# A nanobody at the helix and loops of ThsB

The target is the Thoeris protein ThsB TIR-like domain-containing protein from Schaalia odontolytica: MLTRAFVSFDYDHDLEIKVALLAQSELSDSPFAIADWSIKEASPTWKSEARRRIRQCDVVIVLCGRHAHTATGVAEELKMAQEEGIPYFLLAGYSTGDVTKPSTALLSDKLYEWTWDNLKILVGGSR

The starting binder is a nanobody, numbered sequentially along its chain: EVQLVESGGGLVQAGGSLRLSCVASGITLKNNINAWYRQPPGNERDWVATILESLKYYADSVKGRFTVSRDNAKNTLYLQMNSLEPEDTATYYCWDHDRRIWGQGTLVTVSS

Computed backbone of the complex, before any changes:
């Protein structure tokens, strides 16, 4: 049984790390499936749709690139996960010195190193 | 010692083709996520293509023109670049996601 993930990422800057996660989710031994992705902020209903998608997932994976601290869509999606009580974790898209956290991250939120072994543990709920 | 070494860059006319290679040592590429990036002069490094097993992904700007492949027996990642445009001029880097390492880069110059 696959964990259903919502992936929050910065559409403007982080397409490359989104693709890396997509590729891993499609491996035959993947413990998770990506049920939904971040919604581009172009629609006036994007917030209500994003919240609906997040509510229906088992976990939110927050991909943190170099510009996550100013990515308002990612910050809003992380806030929605917090409000909806959906488990989430922050995943470093590059070296930890090269990435930032969304503005809505809690002080206690760790920025996890992205390895396949670590990702499998994190989607399983070990934090 | 783990290394990625790119080769195959050079000067090519617009509309031409070039094949880049990235030879890995100290690491086996099979089952890893590998990617090509490029850094145009004076710009940030941009993603080009990614390969994992048989799965291949491309930036919109190169779809239909570039093909990423991997020869596991030679432990080598390739980028076949066709229909080259001056905008493809950049230093091309290979990347191994699992080990978080870059190659040294190989310069591709596309003249009109």
């Amino acid at each position: 049984m696959l964990t259903r993930a919502f992936v929050s990422f910065d559409y403007d800057h982080d397409l490359e790390i989104k693709v890396a996660l997509l590729a891993q989710s499609e491996l035959s031994d993947s413990p998770f499936a990506i049920a939904d992705w971040s919604i581009k902020e172009a629609s006036p209903t994007w917030k209500s749709e994003a919240r609906r998608r997040i509510r229906q997932c088992d976990v939110v994976i927050v991909l943190c690139g170099r510009h996550a601290h100013t990515a308002t869509g990612v910050a809003e999606e992380l806030k929605m996960a917090q409000e909806e009580g959906i488990p989430y974790f922050l995943l470093a898209g590059y070296s930890t010195g090269d990435v930032t956290k969304p503005s809505t991250a809690l002080l206690s939120d760790k920025l996890y190193e992205w390895t396949w072994d670590n990702l499998k543990i994190l989607v399983g709920g070990s934090r | 010692e783990v290394q990625l070494v790119e080769s195959g860059g050079g000067l090519v006319q617009a509309g031409g083709s070039l094949r880049l290679s990235c030879v890995a040592s100290g690491i086996t590429l099979k089952n890893n996520i590998n990617a090509w990036y490029r850094q145009p002069p004076g710009n940030e490094r941009d993603w080009v293509a990614t390969i994992l097993e048989s799965l291949k992904y491309y930036a919109d700007s190169v779809k239909g023109r570039f093909t990423v492949s991997r020869d596991n027996a030679k432990n080598t990642l390739y980028l076949q670049m066709n229909s080259l445009e001056p905008e493809d001029t950049a230093t091309y880097y290979c990347w191994d996601h699992d080990r978080r390492i870059w190659g040294q880069g190989t310069l591709v110059t596309v003249s009109s």

The site comprises a target helix from about Leu15 to Glu26, the loop after it, and loops around Tyr94 and Trp114. The binder's CDR1, CDR2 and framework meet the helix, while CDR3 meets the latter loops. Every structure and binding effect here is computed rather than measured. Each round modifies the incumbent, the best design so far.

## The helix face and the Trp114 loop

The binder's CDR2 residue Leu52 rests on target Ala23 and Leu27. How would you describe the impact of isoleucine in its place? Negative, the prediction says. No reliable pose emerges, perhaps because branching nearer the backbone changes the fit.

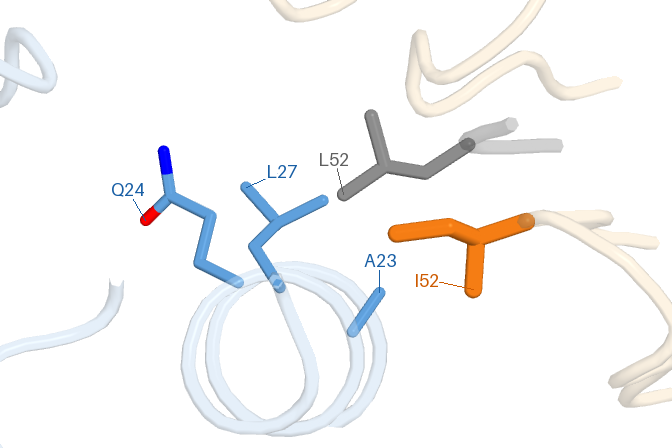
Isoleucine (orange) in place of Leu52 (gray), with target Ala23, Gln24 and Leu27 (blue). These views use one predicted model apiece and draw its polar contacts as dashes; the discussion ignores those that don't recur across predictions.

In CDR3, His97 lies against target Trp114. Does binding get worse or better with asparagine there? Worse, by prediction. The complex becomes uncertain; a small amide may cover tryptophan less well than a ring does.

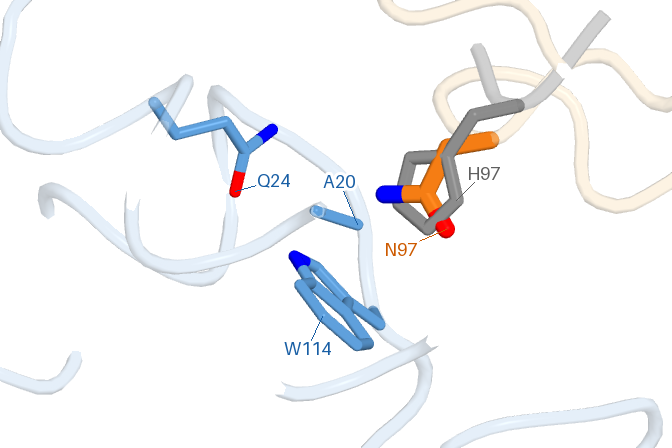
Asparagine in place of His97, with target Ala20, Gln24 and Trp114.

CDR1's Ile33 touches target Ala20 and Gln24. Does asparagine in its place do anything at all? Yes, it weakens predicted binding. The binder cannot be placed with confidence, plausibly because a polar amide makes a poor partner for alanine's methyl group.

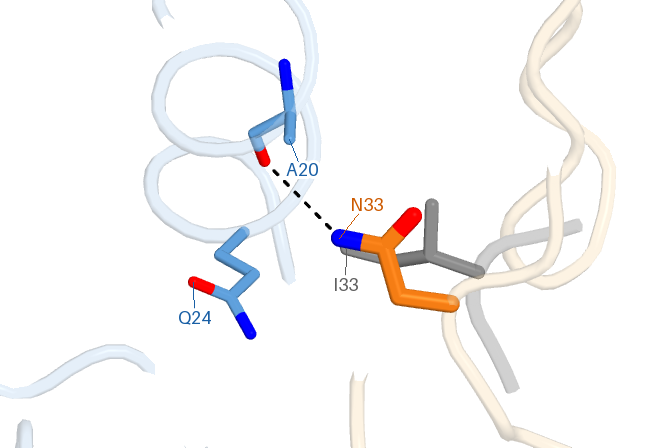
Asparagine in place of Ile33, with target Ala20 and Gln24.

What is the impact of tryptophan in place of Leu52, the neighbor of target Ala23 and Leu27? Negative, as modelled. The docking is unresolved, and the double ring may be too bulky.

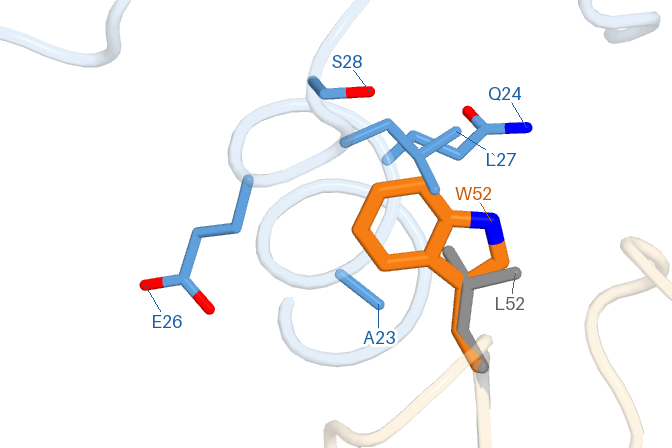
Tryptophan in place of Leu52, overlaid on the earlier pose, with target Ala23, Gln24 and Leu27.

Is binding worse or better with tyrosine in place of Leu52, at that same contact? The computed answer is worse. Again no dependable pose appears, suggesting that a flat ring cannot mimic leucine's forked tip.

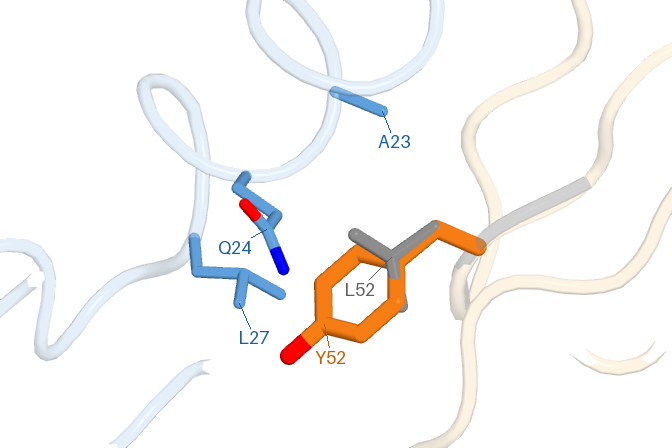
Tyrosine in place of Leu52, overlaid on the earlier pose, with target Ala23, Gln24 and Leu27.

Next door, the binder's Glu53 leans on target Leu27. Does tryptophan in its place change anything? Yes, expected binding weakens. The pose is in doubt, so extra hydrophobic surface alone seems insufficient here.

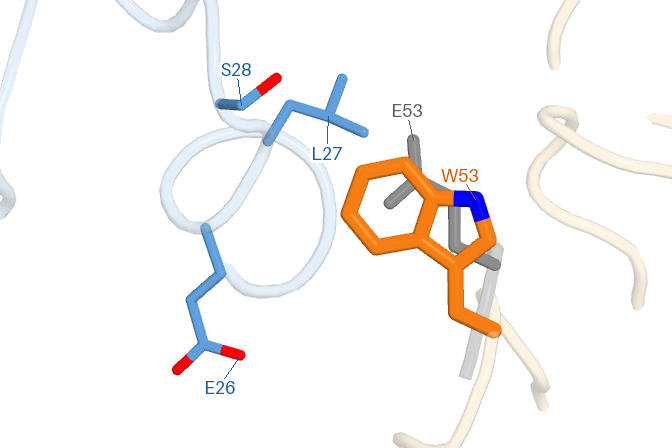
Tryptophan in place of Glu53, with target Glu26, Leu27 and Ser28.

How would you describe arginine in place of His97, which touches target Trp114? Positive for predicted binding, and this becomes the incumbent. Arg97 keeps that contact, packs against target Ala20, forms a salt bridge with Glu16 and hydrogen-bonds to the Gly93 backbone. The binder's Arg100 also gains bonds to target Glu113 and the Trp114 backbone. Arginine's length and charge probably let it link helix and loops, a span too great for asparagine.

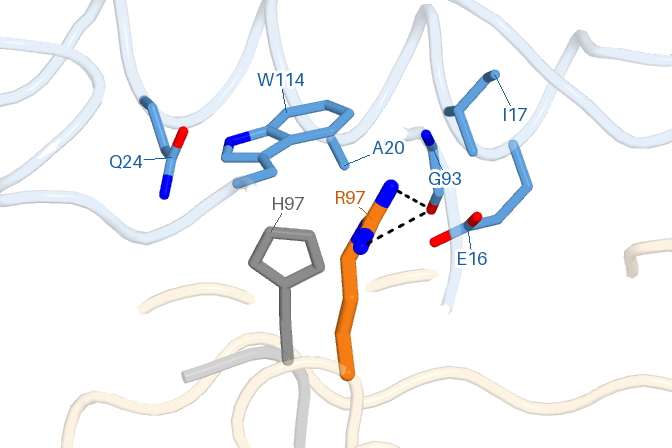
Arginine in place of His97, with target Glu16, Ala20, Gly93 and Trp114.

## The end of the helix and the adjoining loops

The binder's Leu52 now touches target Gln24 as well as Ala23 and Leu27. Worse or better with phenylalanine? Far worse, the model predicts. No convincing pose remains, which suggests that tyrosine's hydroxyl was not its only problem.

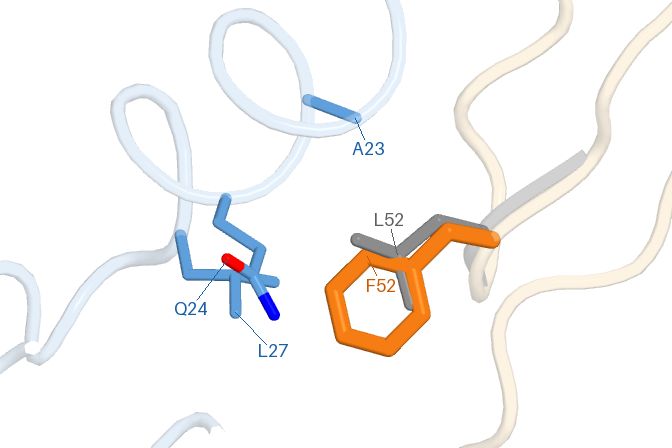
Phenylalanine in place of Leu52, overlaid on the earlier pose, with target Ala23, Gln24 and Leu27.

Glu53 still meets target Leu27, while Arg100 contacts target Ser95, Glu113 and Trp114. Do arginine in place of Glu53 and glycine in place of Arg100 together do anything? Yes, they greatly strengthen predicted binding, and both enter the incumbent.

Arg53 keeps Leu27 and forms a salt bridge with target Asp29, while Gly100 only grazes target Arg66 and Tyr94. The binder shifts: its Trp95 settles on target Glu16, Ile17 and Ala20, its Trp47 leaves Leu15 and Glu16, and its Tyr37 loses a hydrogen bond to Glu16. The new charge pair may help, and glycine may permit the shift, but their contributions cannot be separated.

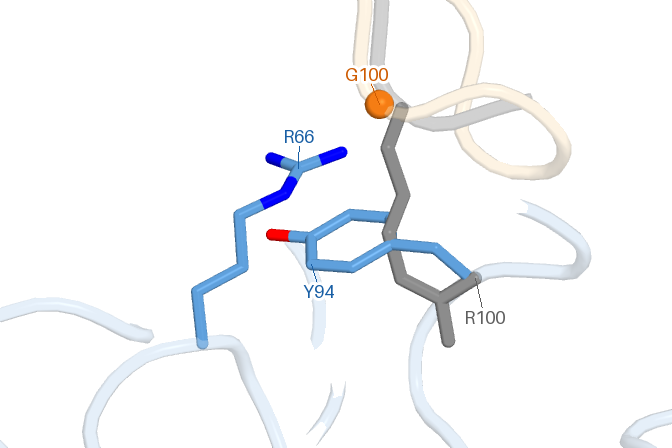
Glycine in place of Arg100, with the old binder overlaid on the new pose, near target Arg66 and Tyr94.

In this pose, Leu52 touches target Gln24 and Leu27. What is the impact of phenylalanine there now? Strongly negative, by prediction. The placement is again unreliable, so the shift apparently makes no room for a ring.

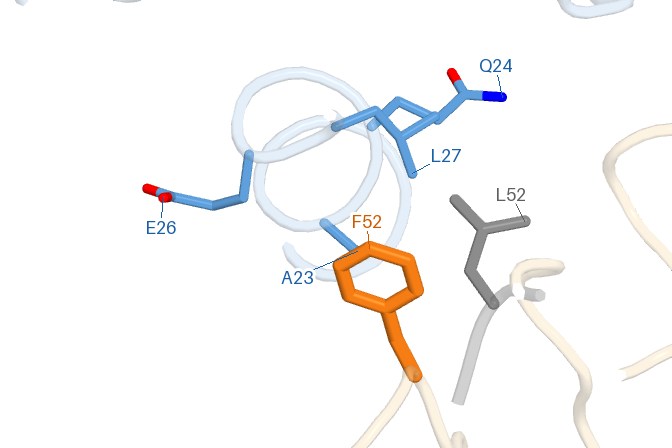
Phenylalanine in place of Leu52, with target Ala23, Gln24 and Leu27.

With lysine in place of Leu52, facing those same target residues, is binding worse or better? Much worse, as computed. No trustworthy pose is found. Burying a charge would be costly, but given the uncharged substitutions, leucine's shape probably matters too.

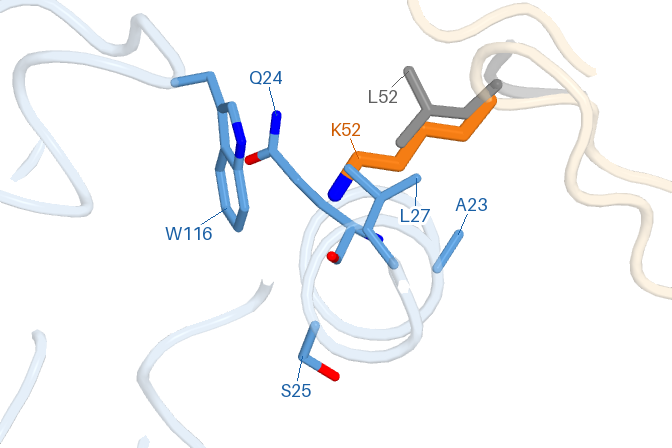
Lysine in place of Leu52, overlaid on the earlier pose, with target Ala23, Gln24 and Leu27.

The binder's Arg53 touches target Leu27 and pairs with Asp29. Does methionine in its place matter? Yes, predicted binding falls sharply, and the pose becomes uncertain. Methionine is long and flexible but uncharged, which points to the salt bridge as important.

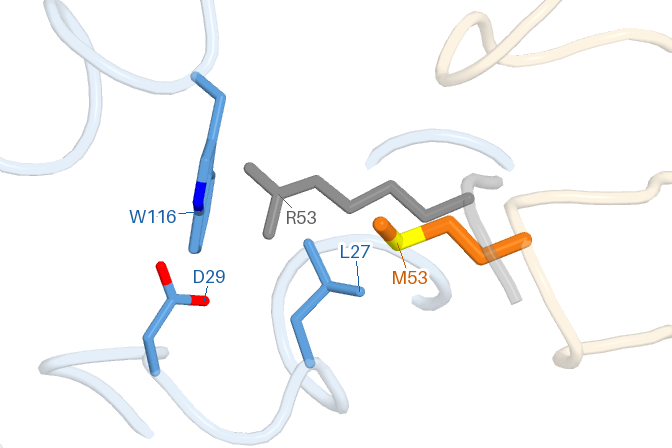
Methionine in place of Arg53, with target Leu27, Asp29 and Trp116.

## The flank of the helix

CDR2's Tyr57 lies against target Leu22. How would you describe the impact of isoleucine in its place? Positive, according to the model, so it joins the incumbent. Ile57 packs against target Ala23, and the binder's Leu52 regains that residue too. A compact hydrophobic side chain may let CDR2 sit more snugly.

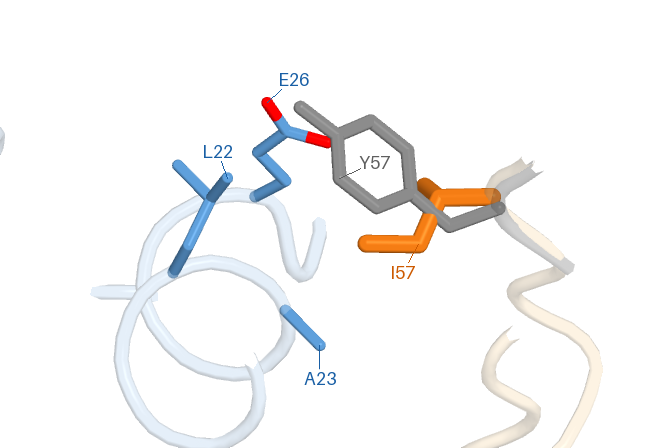
Isoleucine in place of Tyr57, with target Leu22, Ala23 and Glu26.

Ile33 covers target Ala20 and Gln24, and Ile57 covers Ala23. Is binding worse or better with leucine in place of Ile33 and histidine in place of Ile57? Far worse, by prediction. The docking is no longer credible, and either substitution or both could be responsible.

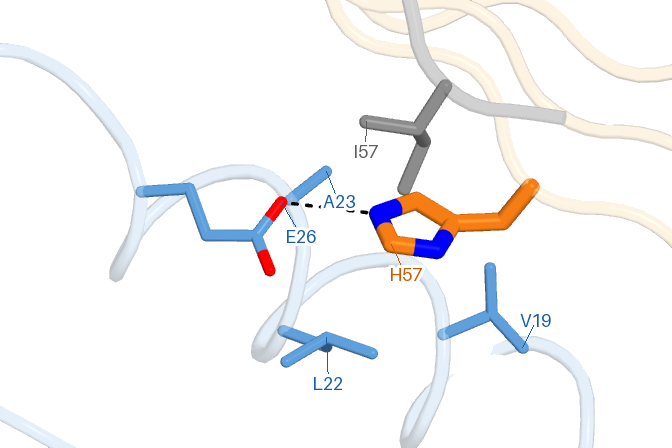
Histidine in place of Ile57, with target Val19, Leu22, Ala23 and Glu26.

CDR2's Leu55 spans target Ala23, Glu26 and Leu27. Does histidine there do anything at all? Not really: predicted binding is about the same, and the incumbent stays. His55 keeps those contacts and hydrogen-bonds to Glu26, while the binder's Leu52 loses Ala23. Gain and loss may cancel.

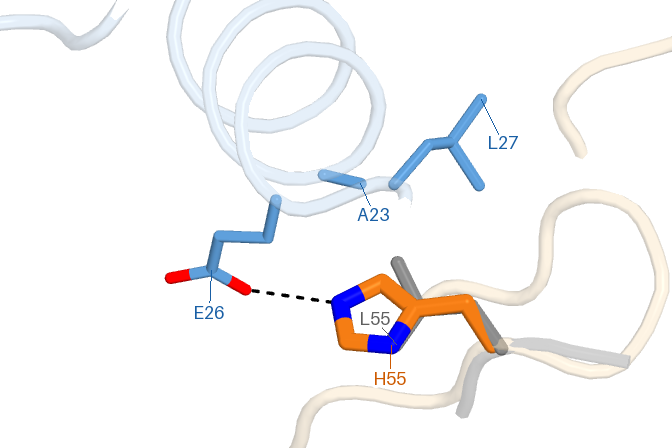
Histidine in place of Leu55, with target Ala23, Glu26 and Leu27.

## The Ser95 loop and the helix face

CDR3's Asp98 hydrogen-bonds to target Ser95 through both backbone and side chain. What is the impact of leucine in its place? Strongly negative, as modelled. The backbone bonds survive, but the side chain now merely packs against the serine. Losing the carboxylate's hydrogen bond is the likely cost.

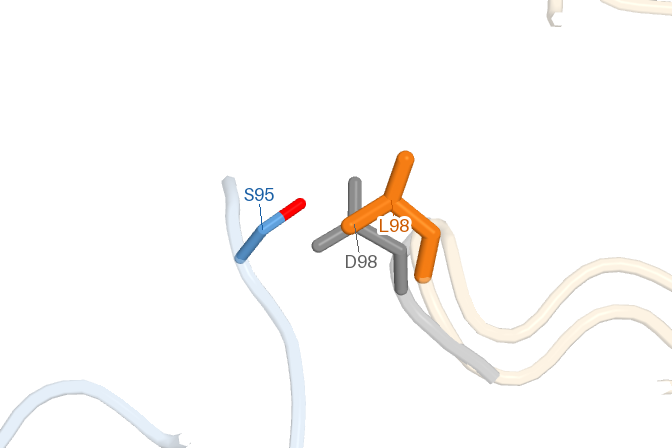
Leucine in place of Asp98, with target Ser95.

Ile33 sits on target Ala20 and Gln24, and Arg53 on Leu27 and Asp29. Worse or better with phenylalanine in place of Ile33 and glycine in place of Arg53? Much worse, the prediction says, with no secure pose. Losing the charge could suffice, as methionine suggests, so phenylalanine's own effect is unknown.

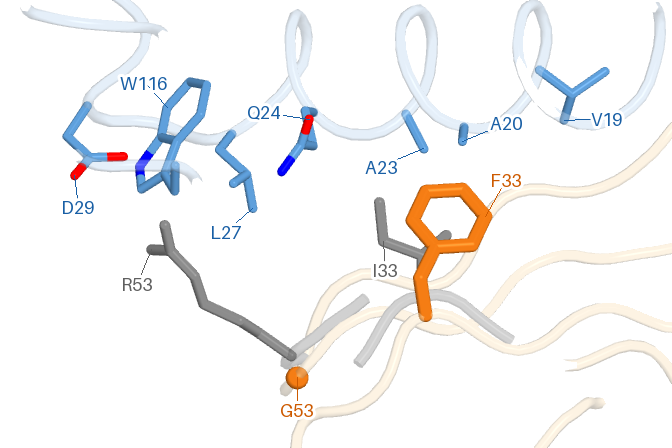
Phenylalanine in place of Ile33 and glycine in place of Arg53, with target Ala20, Gln24, Leu27 and Asp29.

Leu55 touches target Ala23, Glu26 and Leu27, while the binder's Trp95 covers Glu16, Ile17 and Ala20. Do lysine in place of Leu55 and phenylalanine in place of Trp95 do anything? Yes, they greatly weaken expected binding.

Lys55 trades its packing for a salt bridge with Glu26, and Phe95 moves to target Tyr94. As the pose shifts, the binder's Ile57 swaps Ala23 for Val19, and its Arg97 loses Ile17 and a bond to the Trp114 backbone. Lost helix packing probably outweighs the new contacts, though neither substitution is isolated.

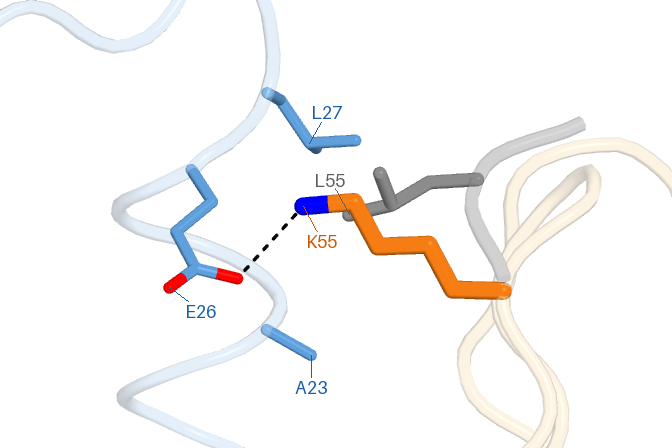
Lysine in place of Leu55, with target Ala23, Glu26 and Leu27.

## What the target wants

The best design carries Arg53, Ile57, Arg97 and Gly100, and its predicted binding is far better than the start's, with a confidently modelled interface: EVQLVESGGGLVQAGGSLRLSCVASGITLKNNINAWYRQPPGNERDWVATILRSLKIYADSVKGRFTVSRDNAKNTLYLQMNSLEPEDTATYYCWDRDRGIWGQGTLVTVSS

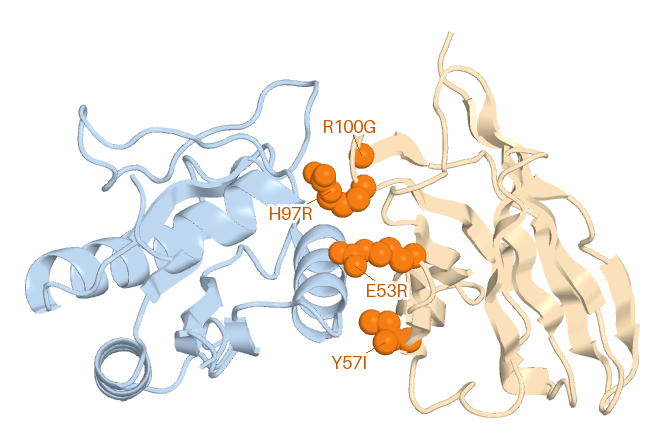
The final complex, with the target pale blue, the binder pale orange and side chains that differ from the start as orange spheres.

Along the target helix, the predictions favor closely fitted hydrophobic side chains. The binder keeps Ile33 on Ala20 and Gln24, Leu52 on Ala23, Gln24 and Leu27, Ile57 on Ala23, and Trp95 on Glu16, Ile17 and Ala20. Binder position 55 accepts leucine or histidine.

At the target's loops, they favor specific polar partners: Arg53 for Asp29, Asp98 for Ser95, and Arg97 for the Gly93 and Trp114 backbones. Arg97 also packs against target Ile17, Ala20 and Trp114, although its earlier Glu16 salt bridge is absent from the final model. Gly100 is favored only as tested, alongside Arg53.

They argue against rings, lysine or even isoleucine at binder position 52, asparagine at 33 or 97, and hydrophobic replacements for the charged side chains at 53 and 98.